The target is a tail protein from a viral metagenome, possibly just one domain of it: MVKSVERRYGWETTSFRNKEGVLHNTRGPAIKTDYGGGQWDRTWYASGLRHRAGGPAEENSDGRQWWYTHGKLHRTDGPAVTFPEGNAVGHQFWIDGVPYTKEAFDLQAALMNLQIA

The starting binder is an antibody Fv: VH: DVQLQESGPSLVKPSQTLSLTCSVTGDYIGSKPWSWIRKFPGNRLEYMGYVLSKRNKHYNPSLKSRISITRDTSKNQYYLDLNSVTTEDTATYYCANFNLEYWGQGTLVTVSA VL: DIVLTQSPATLSVTPGNSVSLSCRASQSVGSYLHWYQQKSHESPRLLIKYASTLESGIPSRFSGSGSGTDFTLSINSVETEDFGMYFCQQDETPPFTFGGGTKLEIK

The predicted pose of the binder on its target:
């Protein structure tokens, strides 16, 4: 795994790549940028695809989060696209890259989560 | 695949504000900087600026206080406003990602009385 | 502002021959120099990034070299689809700037 640090425009970007040259990091975000002034983003990748088990695969300093599994928006225990506390209007529910209404999601997610038990 | 599409008026009168929208599909705009570029008659390209957030943006000094680049992450769109236009602002306007890898098709804006 | 000067302004070539296009910067841009092709009525297309890295999907007959202030785009065995405008662009120091372009045309 190869770490790179680039500093340009007052920004600092750190990236991690596997030997195939694609973004990859099993220990944390595969790419992160500090824009200064408290602004930042972080994205998790596994073998070039946005992916993180047990947490959002993309997050930023404005409090938005995106959950991805193998490059697709996906979350079965809540919305895959979330906004800061107190702003539920923009939340989106996605399973395996397919968008759902909250009602359809609750049914589908309950069925999938019961199959794990 | 990232796709960008410019939209807005093709004709603007001098002294008015030129306002354009860039609609982005295939990527989320809120975590990355996004650019506006224009091409004048005679094939001269000018980088106009980028926006990342309200407090993290850059404008070409040649445009000074006339330019504003803003965004609406809920629509996945970002915008160009160019105030007090003259005929010298006649150009094809492009939106593009920060690294200028993906470009919109371009939109010709003519400034004419 | 960093001025990028491209030469020649126009280059006439018979398909099958090779050409080189020059871009010179008014101060060092390191390797933060990129090359674009623009055909009539199309958007610019990235060919070479960081002076010498070929963009994915671009034919291997294109190559770039140079660092600092002097840069070259080379096209081995020019094809009819290669005719059009070529621009260099720097993103080392804001404001980012483009060269004035080289027109590649059929001889």
């Amino acid at each position: 795994m190869v770490k790179s640090v680039e500093r340009r425009y007052g920004w600092e970007t750190t990236s991690f790549r596997n030997k195939e040259g694609v973004l990859h990091n099993t220990r944390g975000p595969a790419i992160k940028t500090d824009y200064g002034g408290g602004q930042w983003d972080r994205t998790w990748y596994a073998s070039g695809l946005r992916h993180r088990a047990g947490g959002p695969a993309e997050e930023n300093s404005d409090g938005r989060q995106w959950w991805y599994t193998h490059g697709k928006l996906h979350r079965t225990d809540g919305p895959a696209v979330t906004f800061p506390e107190g702003n539920a209007v923009g939340h989106q529910f996605w399973i395996d890259g397919v968008p759902y209404t909250k009602e359809a999601f609750d049914l589908q997610a309950a069925l999938m989560n019961l199959q794990i038990a | 695949d990232v796709q960008l599409q410019e939209s807005g008026p093709s004709l603007v009168k001098p002294s008015q504000t030129l306002s354009l929208t860039c609609s982005v599909t295939g990527d989320y705009i809120g975590s990355k900087p996004w650019s506006w570029i224009r091409k004048f008659p005679g094939n001269r390209l000018e980088y106009m600026g980028y926006v990342l957030s309200k407090r993290n943006k850059h404008y070409n000094p040649s445009l000074k206080s006339r330019i504003s680049i803003t965004r609406d992450t809920s629509k996945n769109q970002y915008y160009l406003d160019l105030n007090s236009v003259t005929t010298e602002d006649t150009a094809t306007y492009y939106c593009a990602n920060f690294n200028l890898e993906y470009w919109g098709q371009g939109t010709l804006v003519t400034v004419s009385a | 502002d960093i001025v990028l000067t491209q030469s020649p302004a126009t280059l006439s070539v018979t398909p099958g021959n090779s050409v080189s296009l020059s871009c010179r910067a008014s101060q060092s841009v390191g390797s933060y120099l990129h090359w674009y092709q623009q055909k009539s009525h199309e958007s610019p297309r990235l060919l070479i990034k960081y002076a010498s890295t070929l963009e994915s999907g671009i034919p291997s007959r294109f190559s770039g070299s140079g660092s600092g202030t002097d840069f070259t785009l080379s096209i081995n065995s020019v094809e009819t689809e290669d005719f059009g405008m070529y621009f260099c662009q720097q993103d080392e120091t804001p404001p980012f700037t483009f060269g004035g372009g080289t027109k590649l045309e059929i001889k």

The site combines strand residues, including Arg8, Trp11, Tyr35, Gln39, Asn60 and Arg64, with loop residues such as Tyr9 and Asp62. Binder residues carry H: for the heavy chain or L: for the light, numbered sequentially along each chain; unprefixed residues are the target's. All structures are computed, and every verdict on binding is a prediction from those models, not a measurement.

Q: L:Tyr32, in CDR-L1, packs against Arg8. After L:Tyr32 to Thr, is predicted binding worse than for the starting design?

A: Yes, it is predicted to bind worse, so the edit is dropped. The model cannot place this variant reliably, but threonine is probably too short to replace a ring lying against arginine.

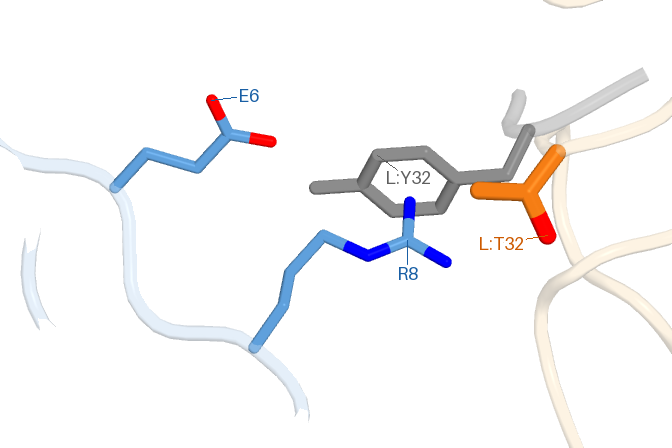
L:Tyr32 to Thr beside Glu6 and Arg8, with the old side chain gray, the new one orange and target residues blue. The close-ups each come from a single predicted structure, whose polar contacts are dashed; the text goes by what most predictions agree on, which may be fewer bonds.

Q: In CDR-H1, H:Tyr28 rests on Arg64 and Trp66, while H:Gly30 grazes Asn60. Claim: H:Tyr28 to Trp with H:Gly30 to Gln improves predicted binding. Agree or disagree?

A: Disagree; the prediction is about equal, and neither edit is kept. The new contacts are uncertain. Both edits may be tolerated, or one may offset the other.

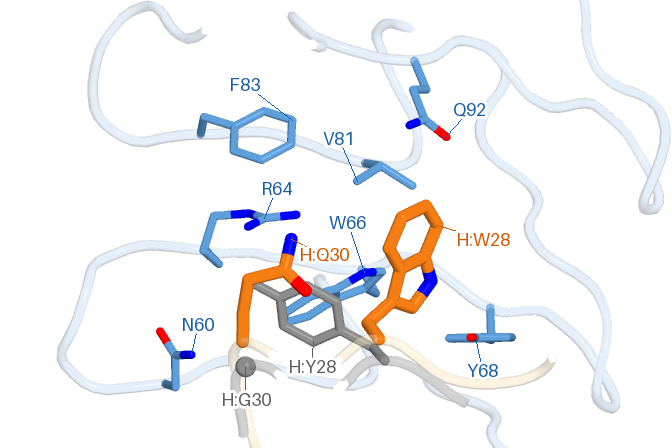
H:Tyr28 to Trp and H:Gly30 to Gln, with target residues including Asn60, Arg64 and Trp66.

Q: H:Phe98, in CDR-H3, lies against Tyr9 and Trp11. Could H:Phe98 to Tyr weaken the modelled interaction?

A: Yes, it likely weakens it, and the starting design stays. No dependable pose emerges; perhaps an added hydroxyl is unwelcome so close to these rings.

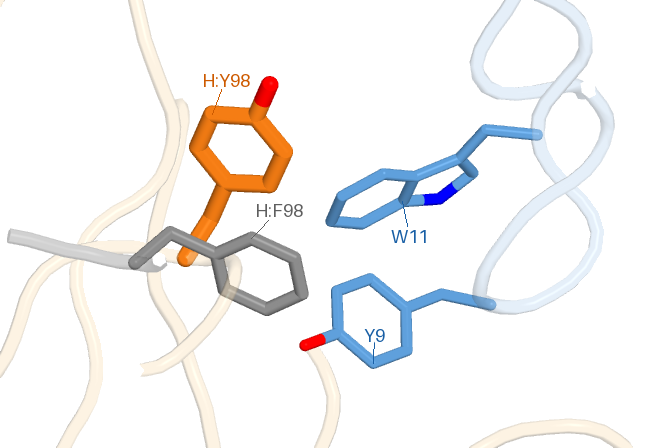
H:Phe98 to Tyr beside Tyr9 and Trp11.

Q: H:Leu52, in CDR-H2, packs against Tyr35, and H:Phe98 still meets Tyr9 and Trp11. How does predicted binding shift, if at all, with H:Leu52 to Ile and H:Phe98 to Val?

A: It shifts upward, and both edits enter the best design so far. H:Ile52 touches Trp11 and Gln39 as well as Tyr35, while H:Val98 keeps only Trp11. Elsewhere, H:Tyr28 reaches Pro84, and H:Ser31 hydrogen-bonds to Ser61 and Asp62. The compact, branched side chains may let the heavy chain settle more snugly, though neither can be credited alone.

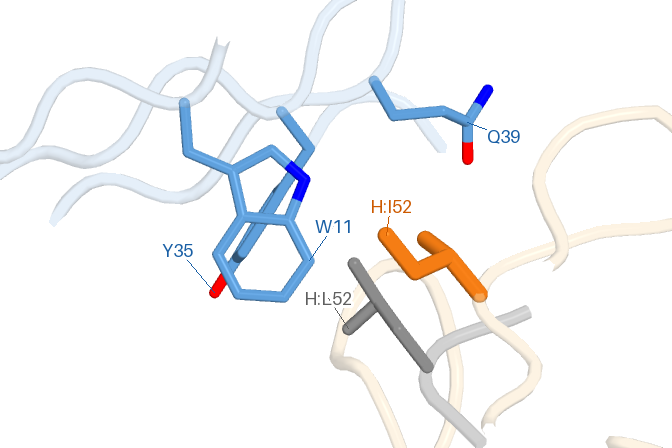
H:Leu52 to Ile with Trp11, Tyr35 and Gln39.

Q: H:Lys32, in CDR-H1, sits near the similarly charged Arg64. If we make H:Lys32 to Leu, do we lose predicted affinity?

A: Yes, computed affinity falls sharply, so lysine stays. The variant's placement is unclear. Lysine may offer something that outweighs the repulsion, such as attraction to nearby Asp41.

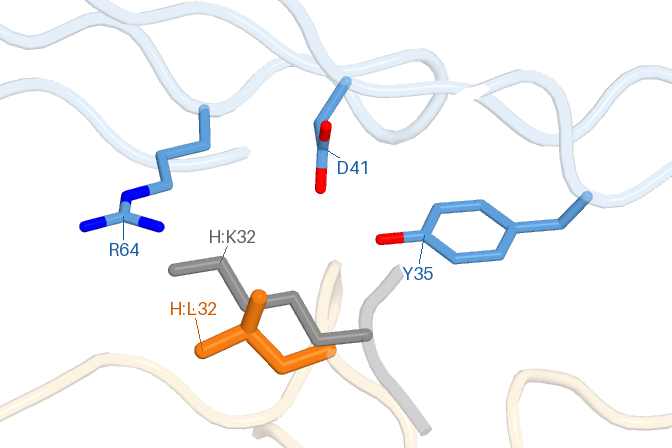
H:Lys32 to Leu among Tyr35, Asp41 and Arg64.

Q: H:Lys32 remains near Arg64, and L:Glu92, in CDR-L3, brushes Tyr9. After H:Lys32 to His and L:Glu92 to Leu, is predicted binding worse than for the best design so far?

A: Yes, it is predicted to be far worse, and both are discarded. The model settles on no clear arrangement. Histidine, like leucine, lacks lysine's reach and dependable charge, but either edit could be responsible.

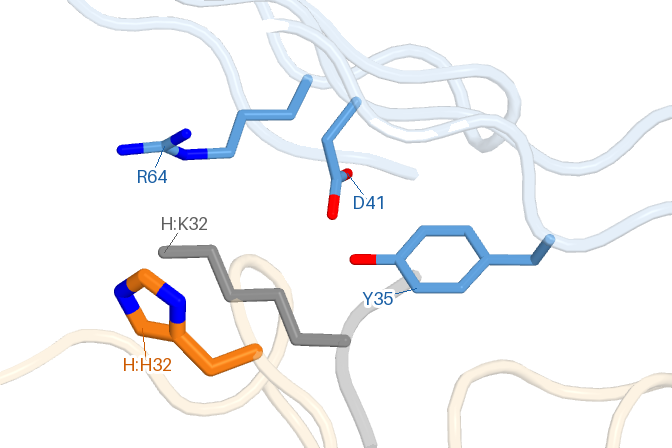
H:Lys32 to His among Tyr35, Asp41 and Arg64.

Q: H:Ser31 touches Asn60 and hydrogen-bonds to Ser61 and Asp62; L:Tyr50, in CDR-L2, skims Glu6 and Arg8. Claim: H:Ser31 to Arg with L:Tyr50 to Arg improves predicted binding. Agree or disagree?

A: Disagree; it is expected to bind much worse, so both are set aside. With no trustworthy pose, the cause is open. One arginine might crowd serine's polar niche, and the other might repel Arg8.

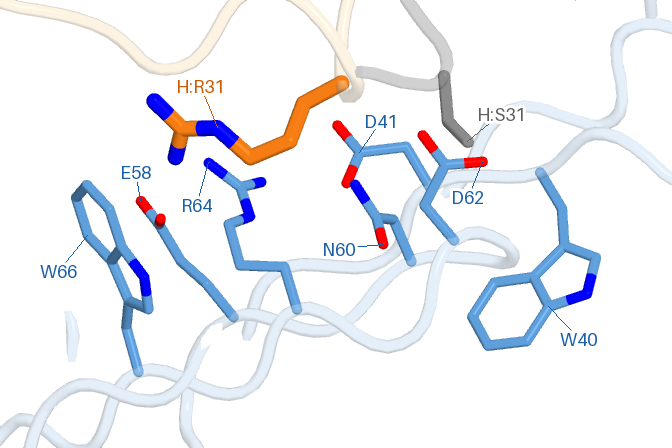
H:Ser31 to Arg, laid onto the earlier design's pose, with target residues including Asn60, Asp62 and Arg64.

Q: L:Tyr32 now packs against Glu6 and Arg8 and hydrogen-bonds to Glu6. Could L:Tyr32 to Trp weaken the modelled interaction?

A: Yes, it likely does, and tyrosine remains. The new contacts are unresolved. Since smaller threonine and larger tryptophan both fall short, the position seems to suit tyrosine's particular combination of ring and hydroxyl.

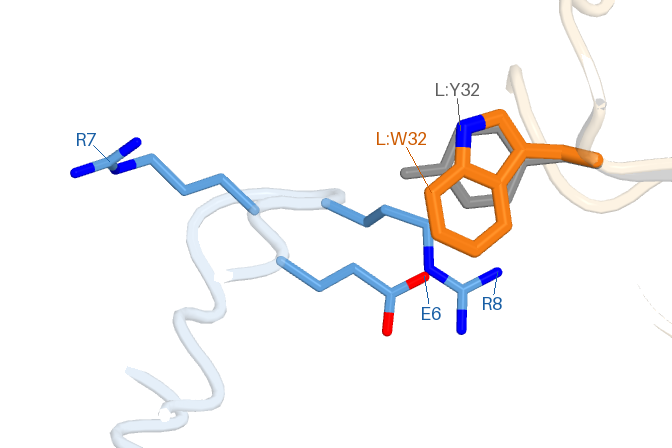
L:Tyr32 to Trp, laid onto the earlier design's pose, beside Glu6, Arg7 and Arg8.

Q: The backbone of H:Gly30 now hydrogen-bonds to Asn60. How does predicted binding shift, if at all, with H:Gly30 to Ser?

A: It shifts steeply downward, so glycine is retained. No reliable pose is available, but a side chain might disturb that backbone bond. Glutamine here made little net difference in an earlier paired edit, before the bond appeared, so any need for glycine may depend on context.

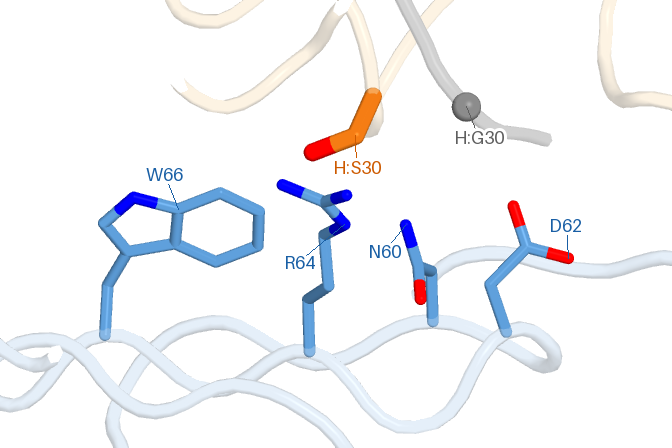
H:Gly30 to Ser near Asn60, Asp62, Arg64 and Trp66.

Q: H:Tyr50, in CDR-H2, leans on Trp11. If we make H:Tyr50 to Phe, do we lose predicted affinity?

A: Yes, it falls, and the edit is left behind. The variant's pose is uncertain. Only a hydroxyl is removed, and it had no evident bond to the target, so the contacts do not explain the loss.

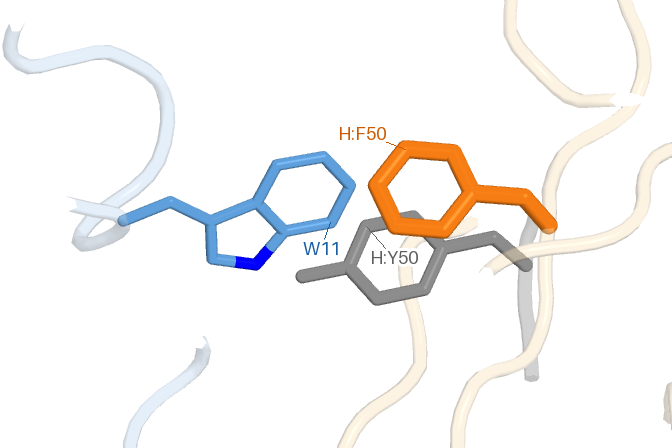
H:Tyr50 to Phe beside Trp11.

Q: H:Tyr28 now packs against Arg64, Phe83 and Pro84. After H:Tyr28 to Lys, is predicted binding worse than for the best design so far?

A: Yes, far worse in the model, so tyrosine stays. Although the variant cannot be placed firmly, lysine removes a broad ring and probably brings positive charge toward Arg64. The neutral result of the pair containing tryptophan also fits a preference for aromatics.

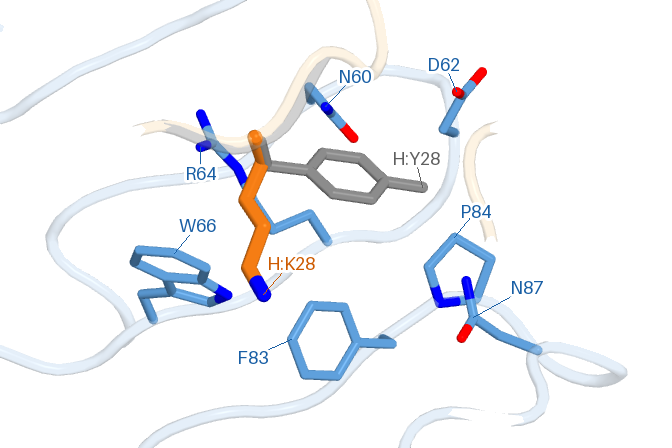
H:Tyr28 to Lys, laid onto the earlier design's pose, with target residues including Arg64, Phe83 and Pro84.

Q: H:His58, in CDR-H2, has no consistent contact with the target. Claim: H:His58 to Tyr improves predicted binding. Agree or disagree?

A: Agree, it is predicted to bind better, and the edit is carried forward. H:Tyr58 has no lasting target contact either. However, H:Tyr28 now touches Asn60 and hydrogen-bonds to Asp62, and H:Lys32 forms a salt bridge with Asp41. The benefit seems indirect, perhaps through how the binder's loops sit.

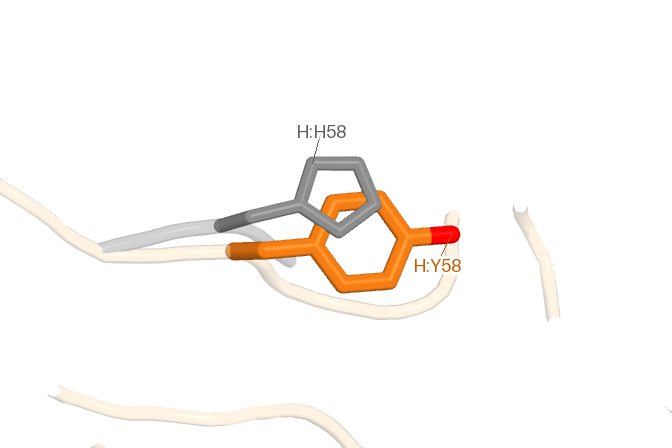
H:His58 to Tyr, with no target residue close enough to draw.

Q: H:Tyr50 rests on Trp11, and L:Phe96, in CDR-L3, on Tyr9. Could H:Tyr50 to Arg with L:Phe96 to Met weaken the modelled interaction?

A: Yes, it likely weakens it greatly, and neither is adopted. The model offers no firm pose. Two rings give way to flexible chains, plausibly loosening the aromatic packing, but their shares cannot be separated.

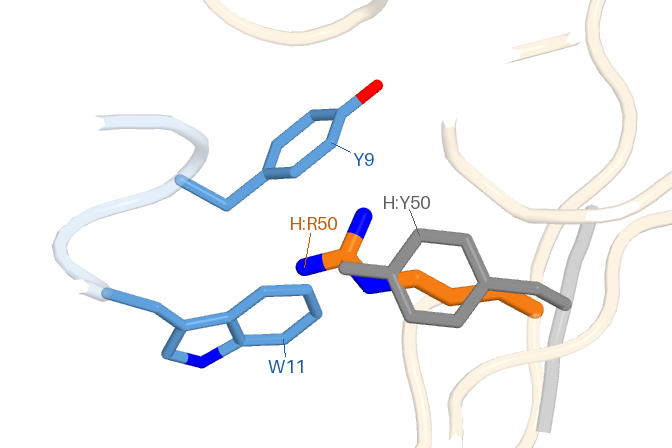
H:Tyr50 to Arg near Tyr9 and Trp11.

Q: H:Gly26, in CDR-H1, only brushes Trp66. How does predicted binding shift, if at all, with H:Gly26 to Phe?

A: It shifts upward, and the edit joins the best design so far. H:Phe26 also makes only glancing contact with Trp66, so direct packing does not account for the gain. Replacing flexible glycine might steady the loop.

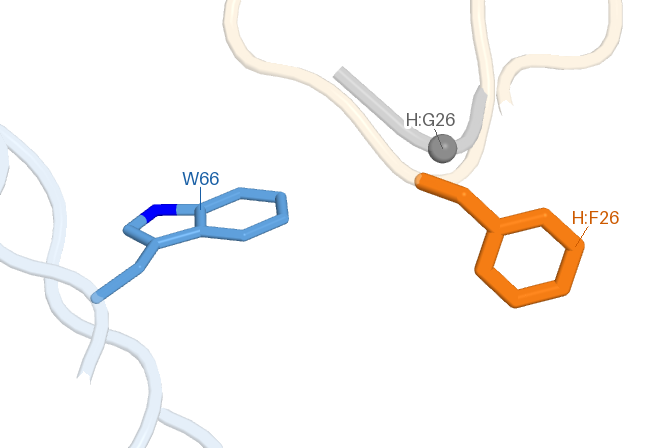
H:Gly26 to Phe beside Trp66.

Q: L:Glu92 lightly touches Arg8 and Tyr9. If we make L:Glu92 to Leu on its own, do we lose predicted affinity?

A: Yes, it drops sharply, so glutamate stays. L:Leu92 finds no stable target contact. L:Asp91 gains a hydrogen bond to Tyr9 but loses its backbone bond to Arg8, while H:Tyr28 stops packing against Asn60 and H:Ser53 against Gln39. Negative charge near Arg8 may help align the whole interface. This edit could also explain the earlier loss when it accompanied H:Lys32 to His.

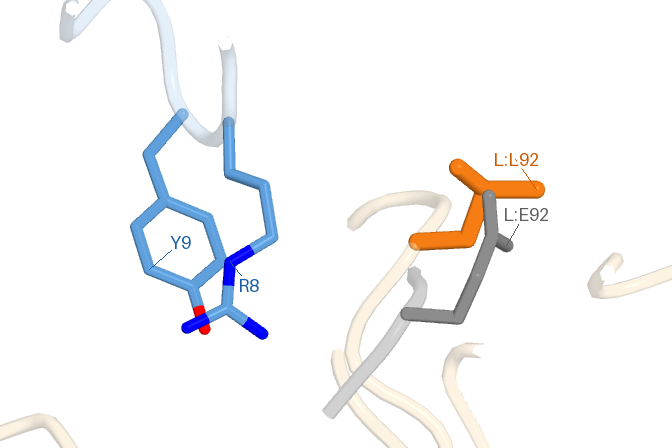
L:Glu92 to Leu beside Arg8 and Tyr9.

The best design overall combines H:Gly26 to Phe, H:Leu52 to Ile, H:His58 to Tyr and H:Phe98 to Val. It is predicted to bind far better than the start, with moderate confidence in its interface: VH: DVQLQESGPSLVKPSQTLSLTCSVTFDYIGSKPWSWIRKFPGNRLEYMGYVISKRNKYYNPSLKSRISITRDTSKNQYYLDLNSVTTEDTATYYCANVNLEYWGQGTLVTVSA VL: DIVLTQSPATLSVTPGNSVSLSCRASQSVGSYLHWYQQKSHESPRLLIKYASTLESGIPSRFSGSGSGTDFTLSINSVETEDFGMYFCQQDETPPFTFGGGTKLEIK

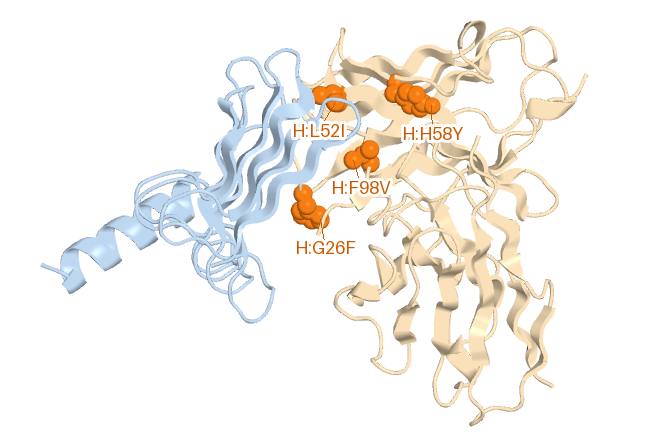
The final complex, with the target pale blue, the binder pale orange and side chains that differ from the start as orange spheres.

The predictions favor hydrophobic packing around Trp11, Tyr35 and Tyr9: compact H:Ile52 and H:Val98 as a pair, alongside H:Pro33, H:Tyr50, L:Pro94 and L:Phe96. Around Asn60, Asp62 and Arg64, they favor aromatic H:Tyr28 with small H:Gly30 and H:Ser31. Polar partners complete the modelled interface: H:Lys32 for Asp41, H:Asp27 for Arg64, H:Ser53 and H:Asn56 for Gln39, L:Tyr32 for Glu6, and acidic L:Asp91 and L:Glu92 near Arg8. H:Phe26 and H:Tyr58 seem to help indirectly.

The models argue against removing the charge of H:Lys32 or L:Glu92, replacing H:Tyr50 or L:Tyr32 even with similar rings, adding a hydroxyl to a ring at H:98, and bringing new positive charge toward the target's arginines.